The starting design is a 94-residue minibinder that sits against Immunity protein 22, from the Chryseobacterium group.

Target sequence: MGLLSNILWAFQKKGYSSIEDFNKEITDYQTRILKEKASWEPHKVVIDAPEINVCYEAWIKGKEDIAVNETIIGDENEVFSEDNSDYDMFQVEFCAKLKADNGANFTALDLMYQLHNQVSHKELGDHIFFEGLTANDTEEQDNDLPLYFMYLGS

Starting binder sequence: DELLYFTRGFREVLERKMESDDERIREVARMLLRIFERESPEIRELKEEVAGFDPEMLADRLIERLLVKDLDEEEAFELVIRELKYKARIVRRR

Predicted complex (target, then binder):
């Protein structure tokens, strides 16, 4: 099973400007469904590294929707070709570099907050449900940062 | 065996959810029970492929989906099939 795979969250097309507001919402989300079985520990350190890469898929309208901390996987000419568009949207694989808020390690809350805001301006289609992160233990990114793949369910 | 354990655990979770003080959770749990009791060949085959998963986690995840998506029963049936196929694919990759 992956990192945080026991945490329930549905991504939304709205960002949070307050980490405290985000924590209230994700806490309420867990409690409604899991009640006493909820295991949300917002301040627990879950990644002991100051920076990581996280990969995920999403739909965007064009290159202008790529964030400054993101790179895409694949050849841009092929990814953004008209043959690969659907309703003027392109499904793209992204790799985002995330920096821990405290400069040292990611708590569960810090990580989930950043993941939510990373994808809040993107189209996820039906795949809005967070299902954890999987570490790439056998291969490193070019910049030697830990690499994670974020899984989203429908 | 593994399939029997999974089926019992999954049903037990849904039965507990039917006693929830949250009306929508009760409705969703009843809907999931009906879907899984349909004796659909697709559901039967997929249950065997996912019997290694934690039945409580799978049940909670399906409840989550149905609470968020507000589906009628036939739409929920299709969602369950897609979710089980996804989980079965993960099992095969192990």
């Amino acid at each position: 099973m992956g990192l945080l795979s026991n945490i329930l969250w549905a991504f939304q097309k709205k960002g949070y400007s307050s980490i405290e507001d985000f924590n209230k919402e994700i806490t309420d989300y867990q409690t409604r469904i899991l009640k006493e079985k909820a295991s949300w520990e917002p301040h627990k350190v879950v990644i002991d590294a100051p920076e990581i890469n996280v990969c995920y898929e999403a739909w965007i309208k064009g290159k202008e929707d790529i964030a400054v901390n993101e790179t895409i996987i694949g050849d841009e000419n092929e990814v953004f070709s008209e043959d690969n568009s659907d309703y003027d949207m392109f499904q793209v694989e992204f790799c985002a570099k995330l920096k821990a808020d405290n400069g040292a390690n990611f708590t569960a809350l810090d990580l989930m907050y950043q993941l939510h805001n990373q994808v809040s301006h993107k189209e996820l289609g039906d795949h809005i449900f967070f299902e954890g992160l999987t570490a790439n233990d056998t291969e490193e990114q070019d910049n030697d940062l830990p690499l994670y793949f974020m899984y989203l369910g429908s | 065996d593994e399939l029997l354990y999974f089926t019992r655990g999954f049903r037990e979770v849904l039965e507990r959810k039917m006693e929830s003080d949250d009306e929508r959770i009760r409705e969703v749990a009843r809907m999931l029970l009906r879907i899984f009791e349909r004796e659909s060949p697709e559901i039967r085959e997929l249950k065997e492929e996912v019997a290694g998963f934690d039945p409580e986690m799978l049940a909670d995840r399906l409840i989550e989906r149905l609470l968020v998506k507000d589906l009628d029963e036939e739409e929920a049936f299709e969602l369950v099939i897609r979710e089980l196929k996804y989980k079965a694919r993960i099992v095969r990759r192990r």

Binder helix 4 supplies most of the interface. Its Glu64, Leu67 and Val68 cover a patch formed by target Leu8, Tyr29, Ile33 and Phe129. On one flank, binder Asp21, Asp22, Glu56 and Asp60 pair with basic side chains among target Arg32, Lys35 and Lys37. On the other, binder Arg65 and Lys87 pair with target Glu131. All structures and binding outcomes here are computational predictions for each variant, not experimental measurements.

## Mutant 1

Asp60→His + Lys87→His is expected to be a stronger binder and becomes the baseline. In helix 4, His60 still rests on target Leu34 but gives up the salt bridge to target Lys37. In helix 5, His87 loses the bridge to target Glu131, which gains a hydrogen bond from binder Tyr86. These contacts do not readily explain the gain.

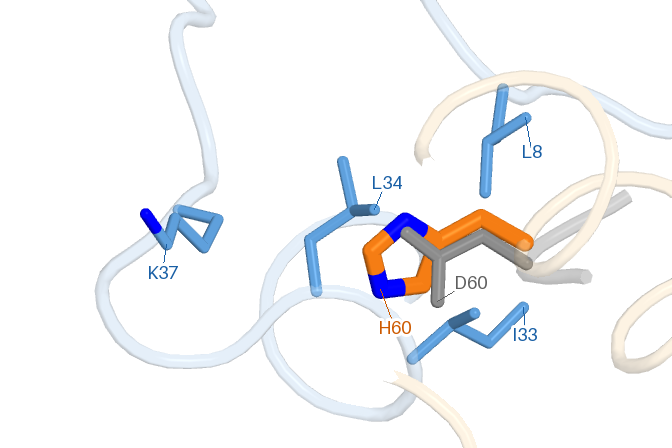
Asp60→His near target Leu34 and Lys37, with the old side chain gray, the new one orange and target residues blue. Throughout, dashed lines are the polar contacts of just the one model drawn; the text counts only contacts that most of the models share.

## Mutant 2

Arg65→Lys + Arg94→Tyr is predicted to be tolerated, with no real change, and the baseline stays. Like arginine, Lys65 lays a long chain on target Phe129 and pairs a positive tip with target Glu131, which probably makes the two interchangeable. Position 94, at the binder's end, makes no lasting contact either way.

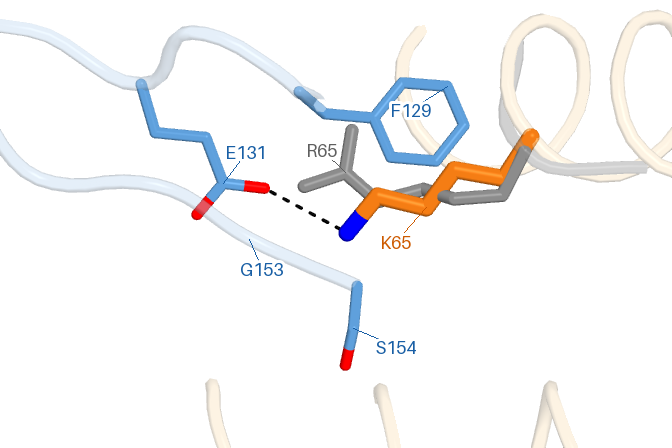
Arg65→Lys beside target Phe129, Glu131 and Ser154.

## Mutant 3

Arg24→Glu + Met57→Leu comes out ahead in the prediction and is carried forward. In helix 2, an arginine that only grazed target Arg32 gives way to a glutamate that forms a salt bridge with it. Leu57, in helix 4, keeps contact with target Met1 but not Asn6. The new charge pair is the likelier cause, though neither mutation is tried alone.

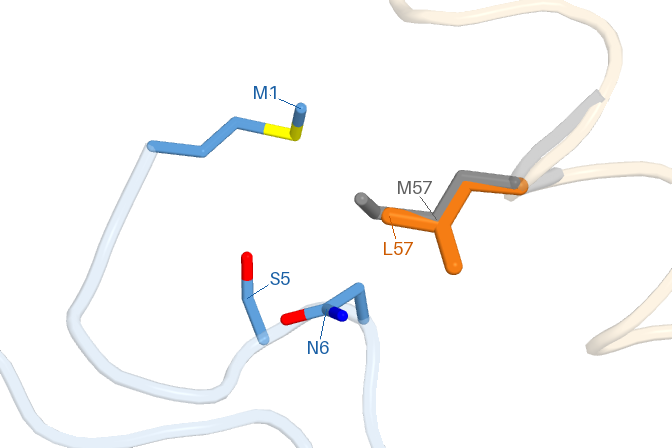
Met57→Leu beside target Met1, Ser5 and Asn6.

## Mutant 4

Ile25→Val + Asp54→Gln is expected to be a weaker binder and is dropped. Ile25, in helix 2, lies against target Arg32, which the shorter valine hardly reaches. The loop residue Gln54 adds contact with target Met1, apparently without compensating.

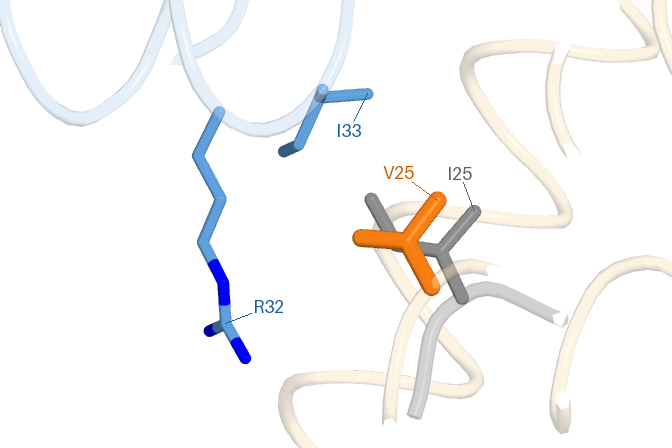
Ile25→Val near target Arg32 and Ile33.

## Mutant 5

Asp22→Arg + Asp54→Tyr is predicted to destabilize the complex, so the baseline stands. The loop salt bridge from position 22 to target Arg32 becomes a meeting of like charges, and binder Glu24 and Ile25 lose hold of that arginine too. Tyr54 settles on target Met1 while binder Phe53 leaves it. Repulsion is a plausible cause.

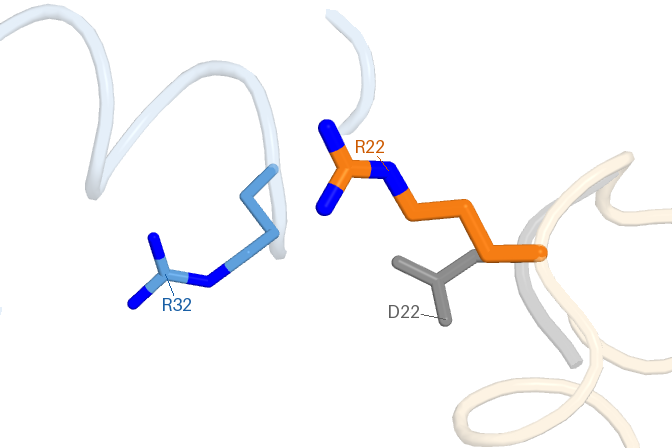
Asp22→Arg next to target Arg32.

## Mutant 6

Leu79→Met + His87→Phe comes out behind in the prediction and is not kept. Both lie in helix 5. Met79 merely brushes target Ser154, as leucine did, and Phe87 loses histidine's faint contact with target Glu131. Binder Leu57 also slips off target Met1, but these small shifts offer no clear explanation.

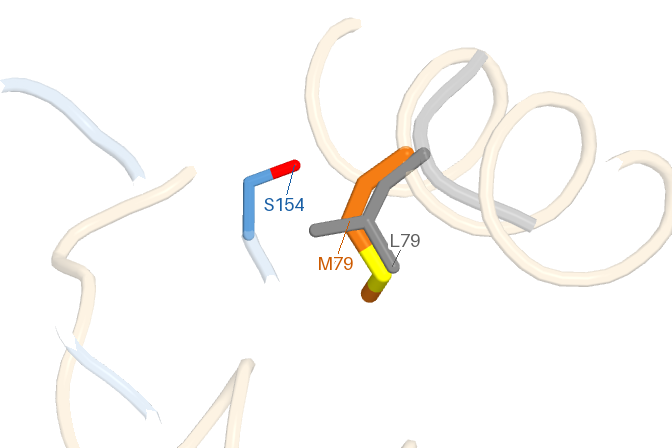
Leu79→Met near target Ser154.

## Mutant 7

Arg65→Tyr + Leu67→Ser is predicted to be severely damaging and is discarded. Tyr65 stays on target Phe129 but offers target Glu131 a neutral hydrogen bond in place of a salt bridge. The small, polar Ser67 abandons leucine's nonpolar contact with target Ile33. Either loss in helix 4 could contribute.

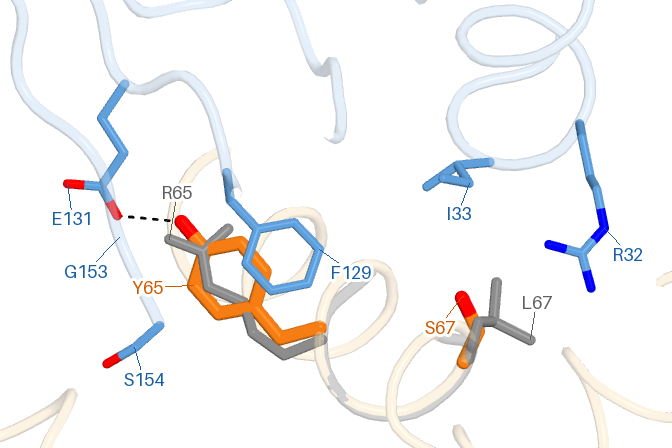
Arg65→Tyr + Leu67→Ser among target Arg32, Ile33, Phe129 and Glu131.

## Mutant 8

With Arg65→Lys + Arg82→Ser, predicted binding is essentially unchanged, and the baseline is retained. Lysine again preserves the contacts with target Phe129 and Glu131. Arg82, in helix 5, only skims target Ser154 in this baseline, so shortening it seems to cost little.

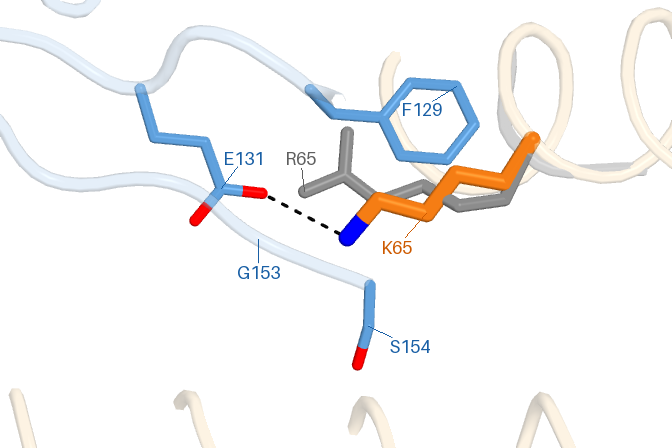
Arg65→Lys with target Phe129, Glu131 and Ser154.

## Mutant 9

Arg65→Asn + Arg82→His is expected to bind more weakly and is set aside. Asn65 still touches target Phe129, but is short and uncharged, and target Glu131 loses both this salt bridge and its hydrogen bond to binder Tyr86. New hydrogen bonds from binder His82 and Glu83 to target Ser154 do not appear to make up the difference.

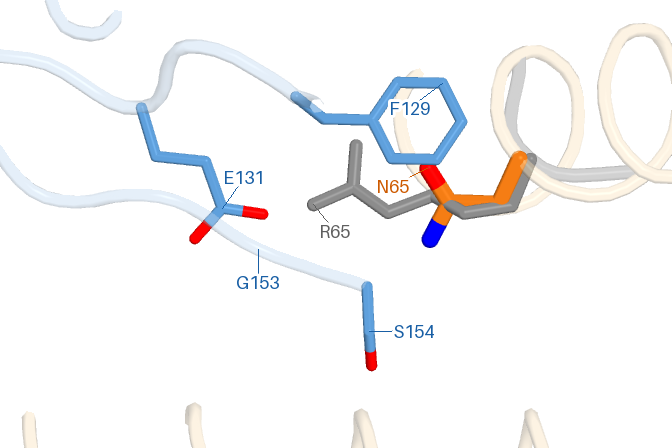
Arg65→Asn beside target Phe129 and Glu131.

## Mutant 10

Lys17→Phe + Glu56→Arg falls behind in the prediction and is dropped. In helix 1, Phe17 leans on target Ile33 instead of hydrogen-bonding to its backbone, and binder Leu67 loses contact with that residue. In helix 4, the charge reversal at 56 removes the salt bridge to target Lys37. Either polar loss may matter.

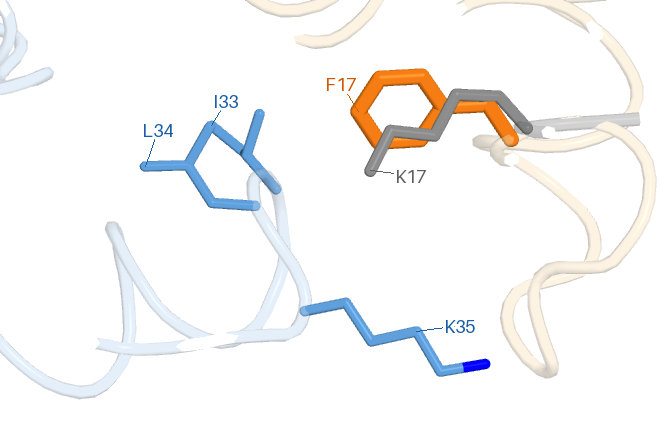
Lys17→Phe near target Ile33, Leu34 and Lys35.

## Mutant 11

Asp22→Leu + Arg65→Asn is expected to be a much weaker binder and is not adopted. The model cannot place this mutant reliably, so its contacts are unknown. The mutations remove charged partners of target Arg32 and Glu131, plausibly loosening both flanks at once.

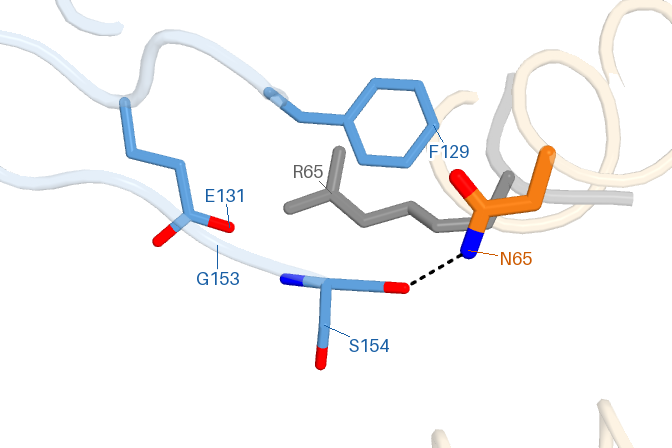
Arg65→Asn with target Phe129, Glu131 and Ser154.

## Mutant 12

Asp21→Asn + Glu64→Leu is predicted to destabilize the complex greatly, and the baseline holds. The neutral loop residue Asn21 loses the salt bridge to target Lys35. Leu64 fits the same central patch as glutamate but cannot hydrogen-bond to target Tyr29 or the backbone of target Trp9. This largely nonpolar site seems to need a polar tip, although Asn21 may share the cost.

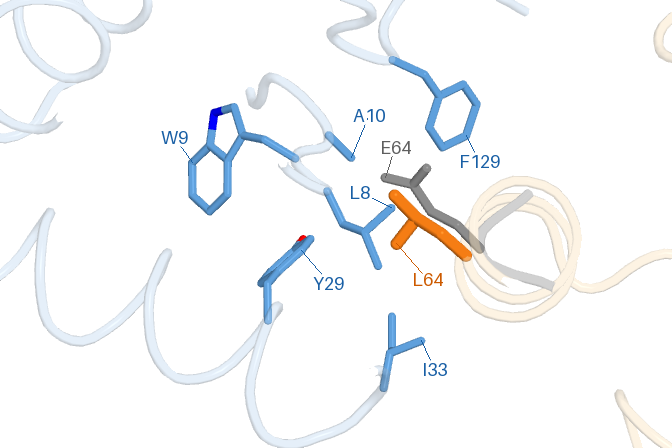
Glu64→Leu among target Leu8, Trp9, Tyr29, Ile33 and Phe129.

## Mutant 13

Leu79→Asn + Tyr86→Arg is predicted to be advantageous and becomes the baseline. Where leucine scarcely met target Ser154, Asn79 hydrogen-bonds to its backbone, as binder Glu83 now does too. Arg86 turns tyrosine's hydrogen bond with target Glu131 into a salt bridge. Together they probably match helix 5 better to this polar, acidic edge.

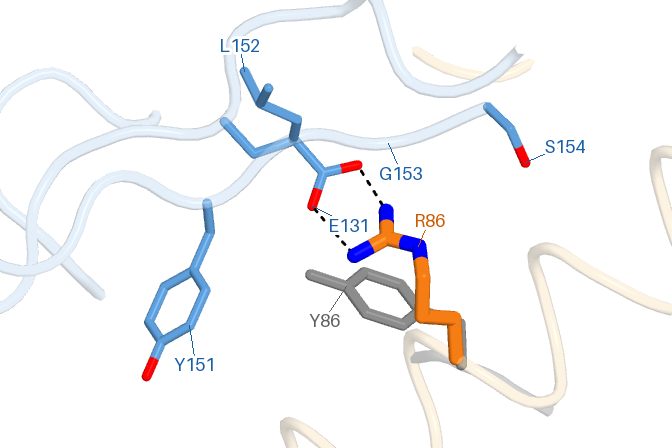
Tyr86→Arg near target Glu131 and Ser154.

## Mutant 14

Arg61→His + Arg82→Tyr comes out behind in the prediction and is not carried forward. His61, in helix 4, still touches target Glu131 but loses the salt bridge to it and the hydrogen bonds to the backbone of target Ser5 and Glu131. Arg82, which in this baseline pairs with target Asp126, becomes a tyrosine bonded to target His127. Less positive charge facing these acids is a likely reason.

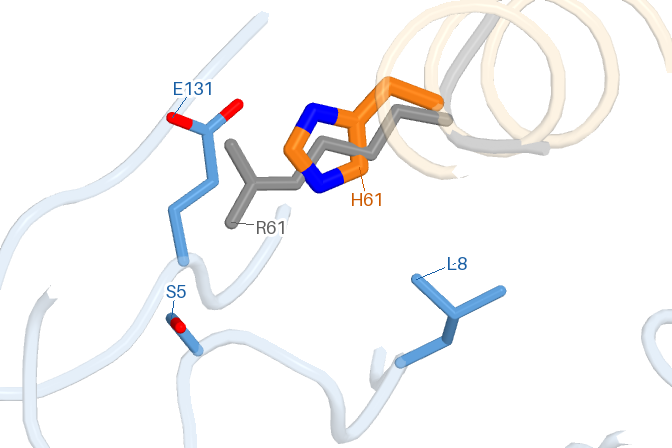
Arg61→His beside target Ser5, Leu8 and Glu131.

## Mutant 15

Leu57→Tyr + Lys69→Ser is predicted to be damaging, so the baseline remains. Tyr57 keeps contact with target Met1, though binder Phe53 loses it. Ser69, in helix 4, forfeits lysine's salt bridge to target Asp126, its hydrogen bond to the backbone of target Ser154 and most of its contact with target Phe129. That lost reach and charge probably weigh most.

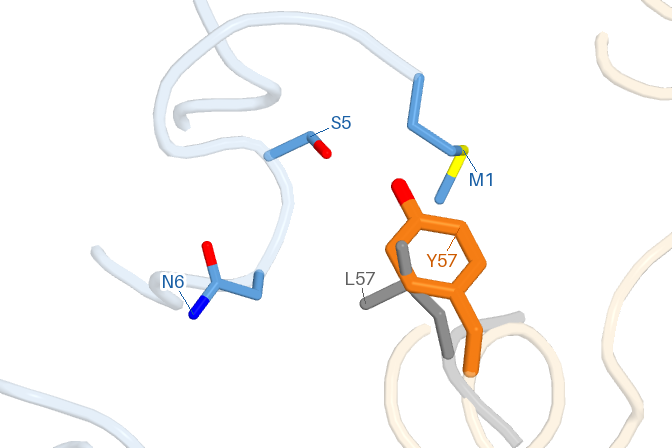
Leu57→Tyr near target Met1, Ser5 and Asn6.

## Mutant 16

Lys17→Trp + Ser20→Gln comes out level in the prediction and does not replace the baseline. Unlike phenylalanine, Trp17 has a ring NH, and it keeps the hydrogen bond to the backbone of target Ile33. It also lies against target Leu34 and Lys35, and the loop residue Gln20 newly touches that lysine, yet the added contact brings no predicted gain.

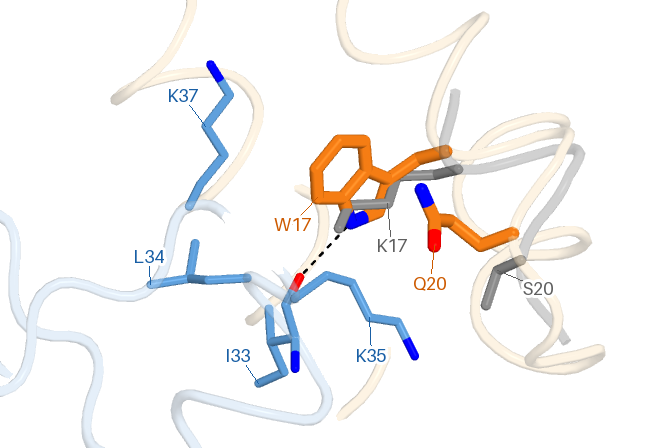
Lys17→Trp + Ser20→Gln beside target Ile33, Leu34 and Lys35.

## The final design

The best design is mutant 13, carrying Arg24→Glu + Met57→Leu + Asp60→His + Leu79→Asn + Tyr86→Arg + Lys87→His. It is expected to be a far stronger binder than the start, and its interface is modelled with confidence.

Final binder sequence: DELLYFTRGFREVLERKMESDDEEIREVARMLLRIFERESPEIRELKEEVAGFDPELLAHRLIERLLVKDLDEEEAFENVIRELKRHARIVRRR

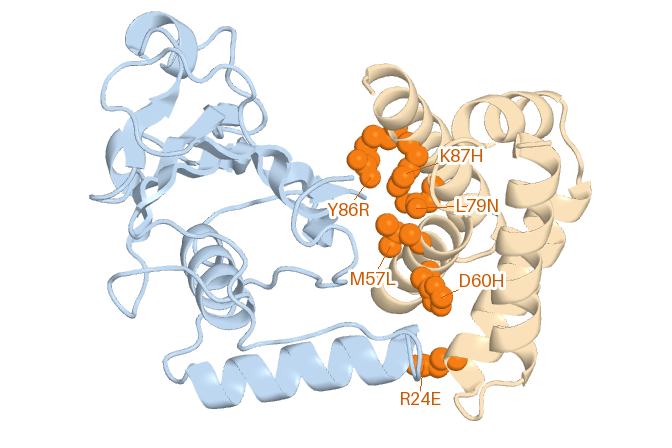
The final complex, with the target pale blue, the binder pale orange and the side chains that differ from the start as orange spheres.

## What this target wants

Because the mutations come in pairs, preferences at single positions are inferences. The predictions favor a helix 4 core with nonpolar side chains at binder positions 67 and 68, and a glutamate at 64 that both fills the patch and hydrogen-bonds within it.

On the basic flank, they favor acids at binder positions 22 and 24 for target Arg32, at 21 for target Lys35 and at 56 for target Lys37. Isoleucine suits binder position 25, and a hydrogen-bond donor suits 17. On the acidic flank, they favor long, positive side chains at binder positions 61, 65 and 86 for target Glu131, and at 69, and perhaps 82, for target Asp126. Arginine and lysine serve equally at 65, and asparagine at 79 can bond to the backbone of target Ser154.

The changes to avoid are reversing or neutralizing these charges, shortening the core side chains and stripping the polar tip from position 64. Not every salt bridge is needed, as the histidines at binder positions 60 and 87 suggest, and extra bulk at 17, 20 or 54 shows no predicted benefit.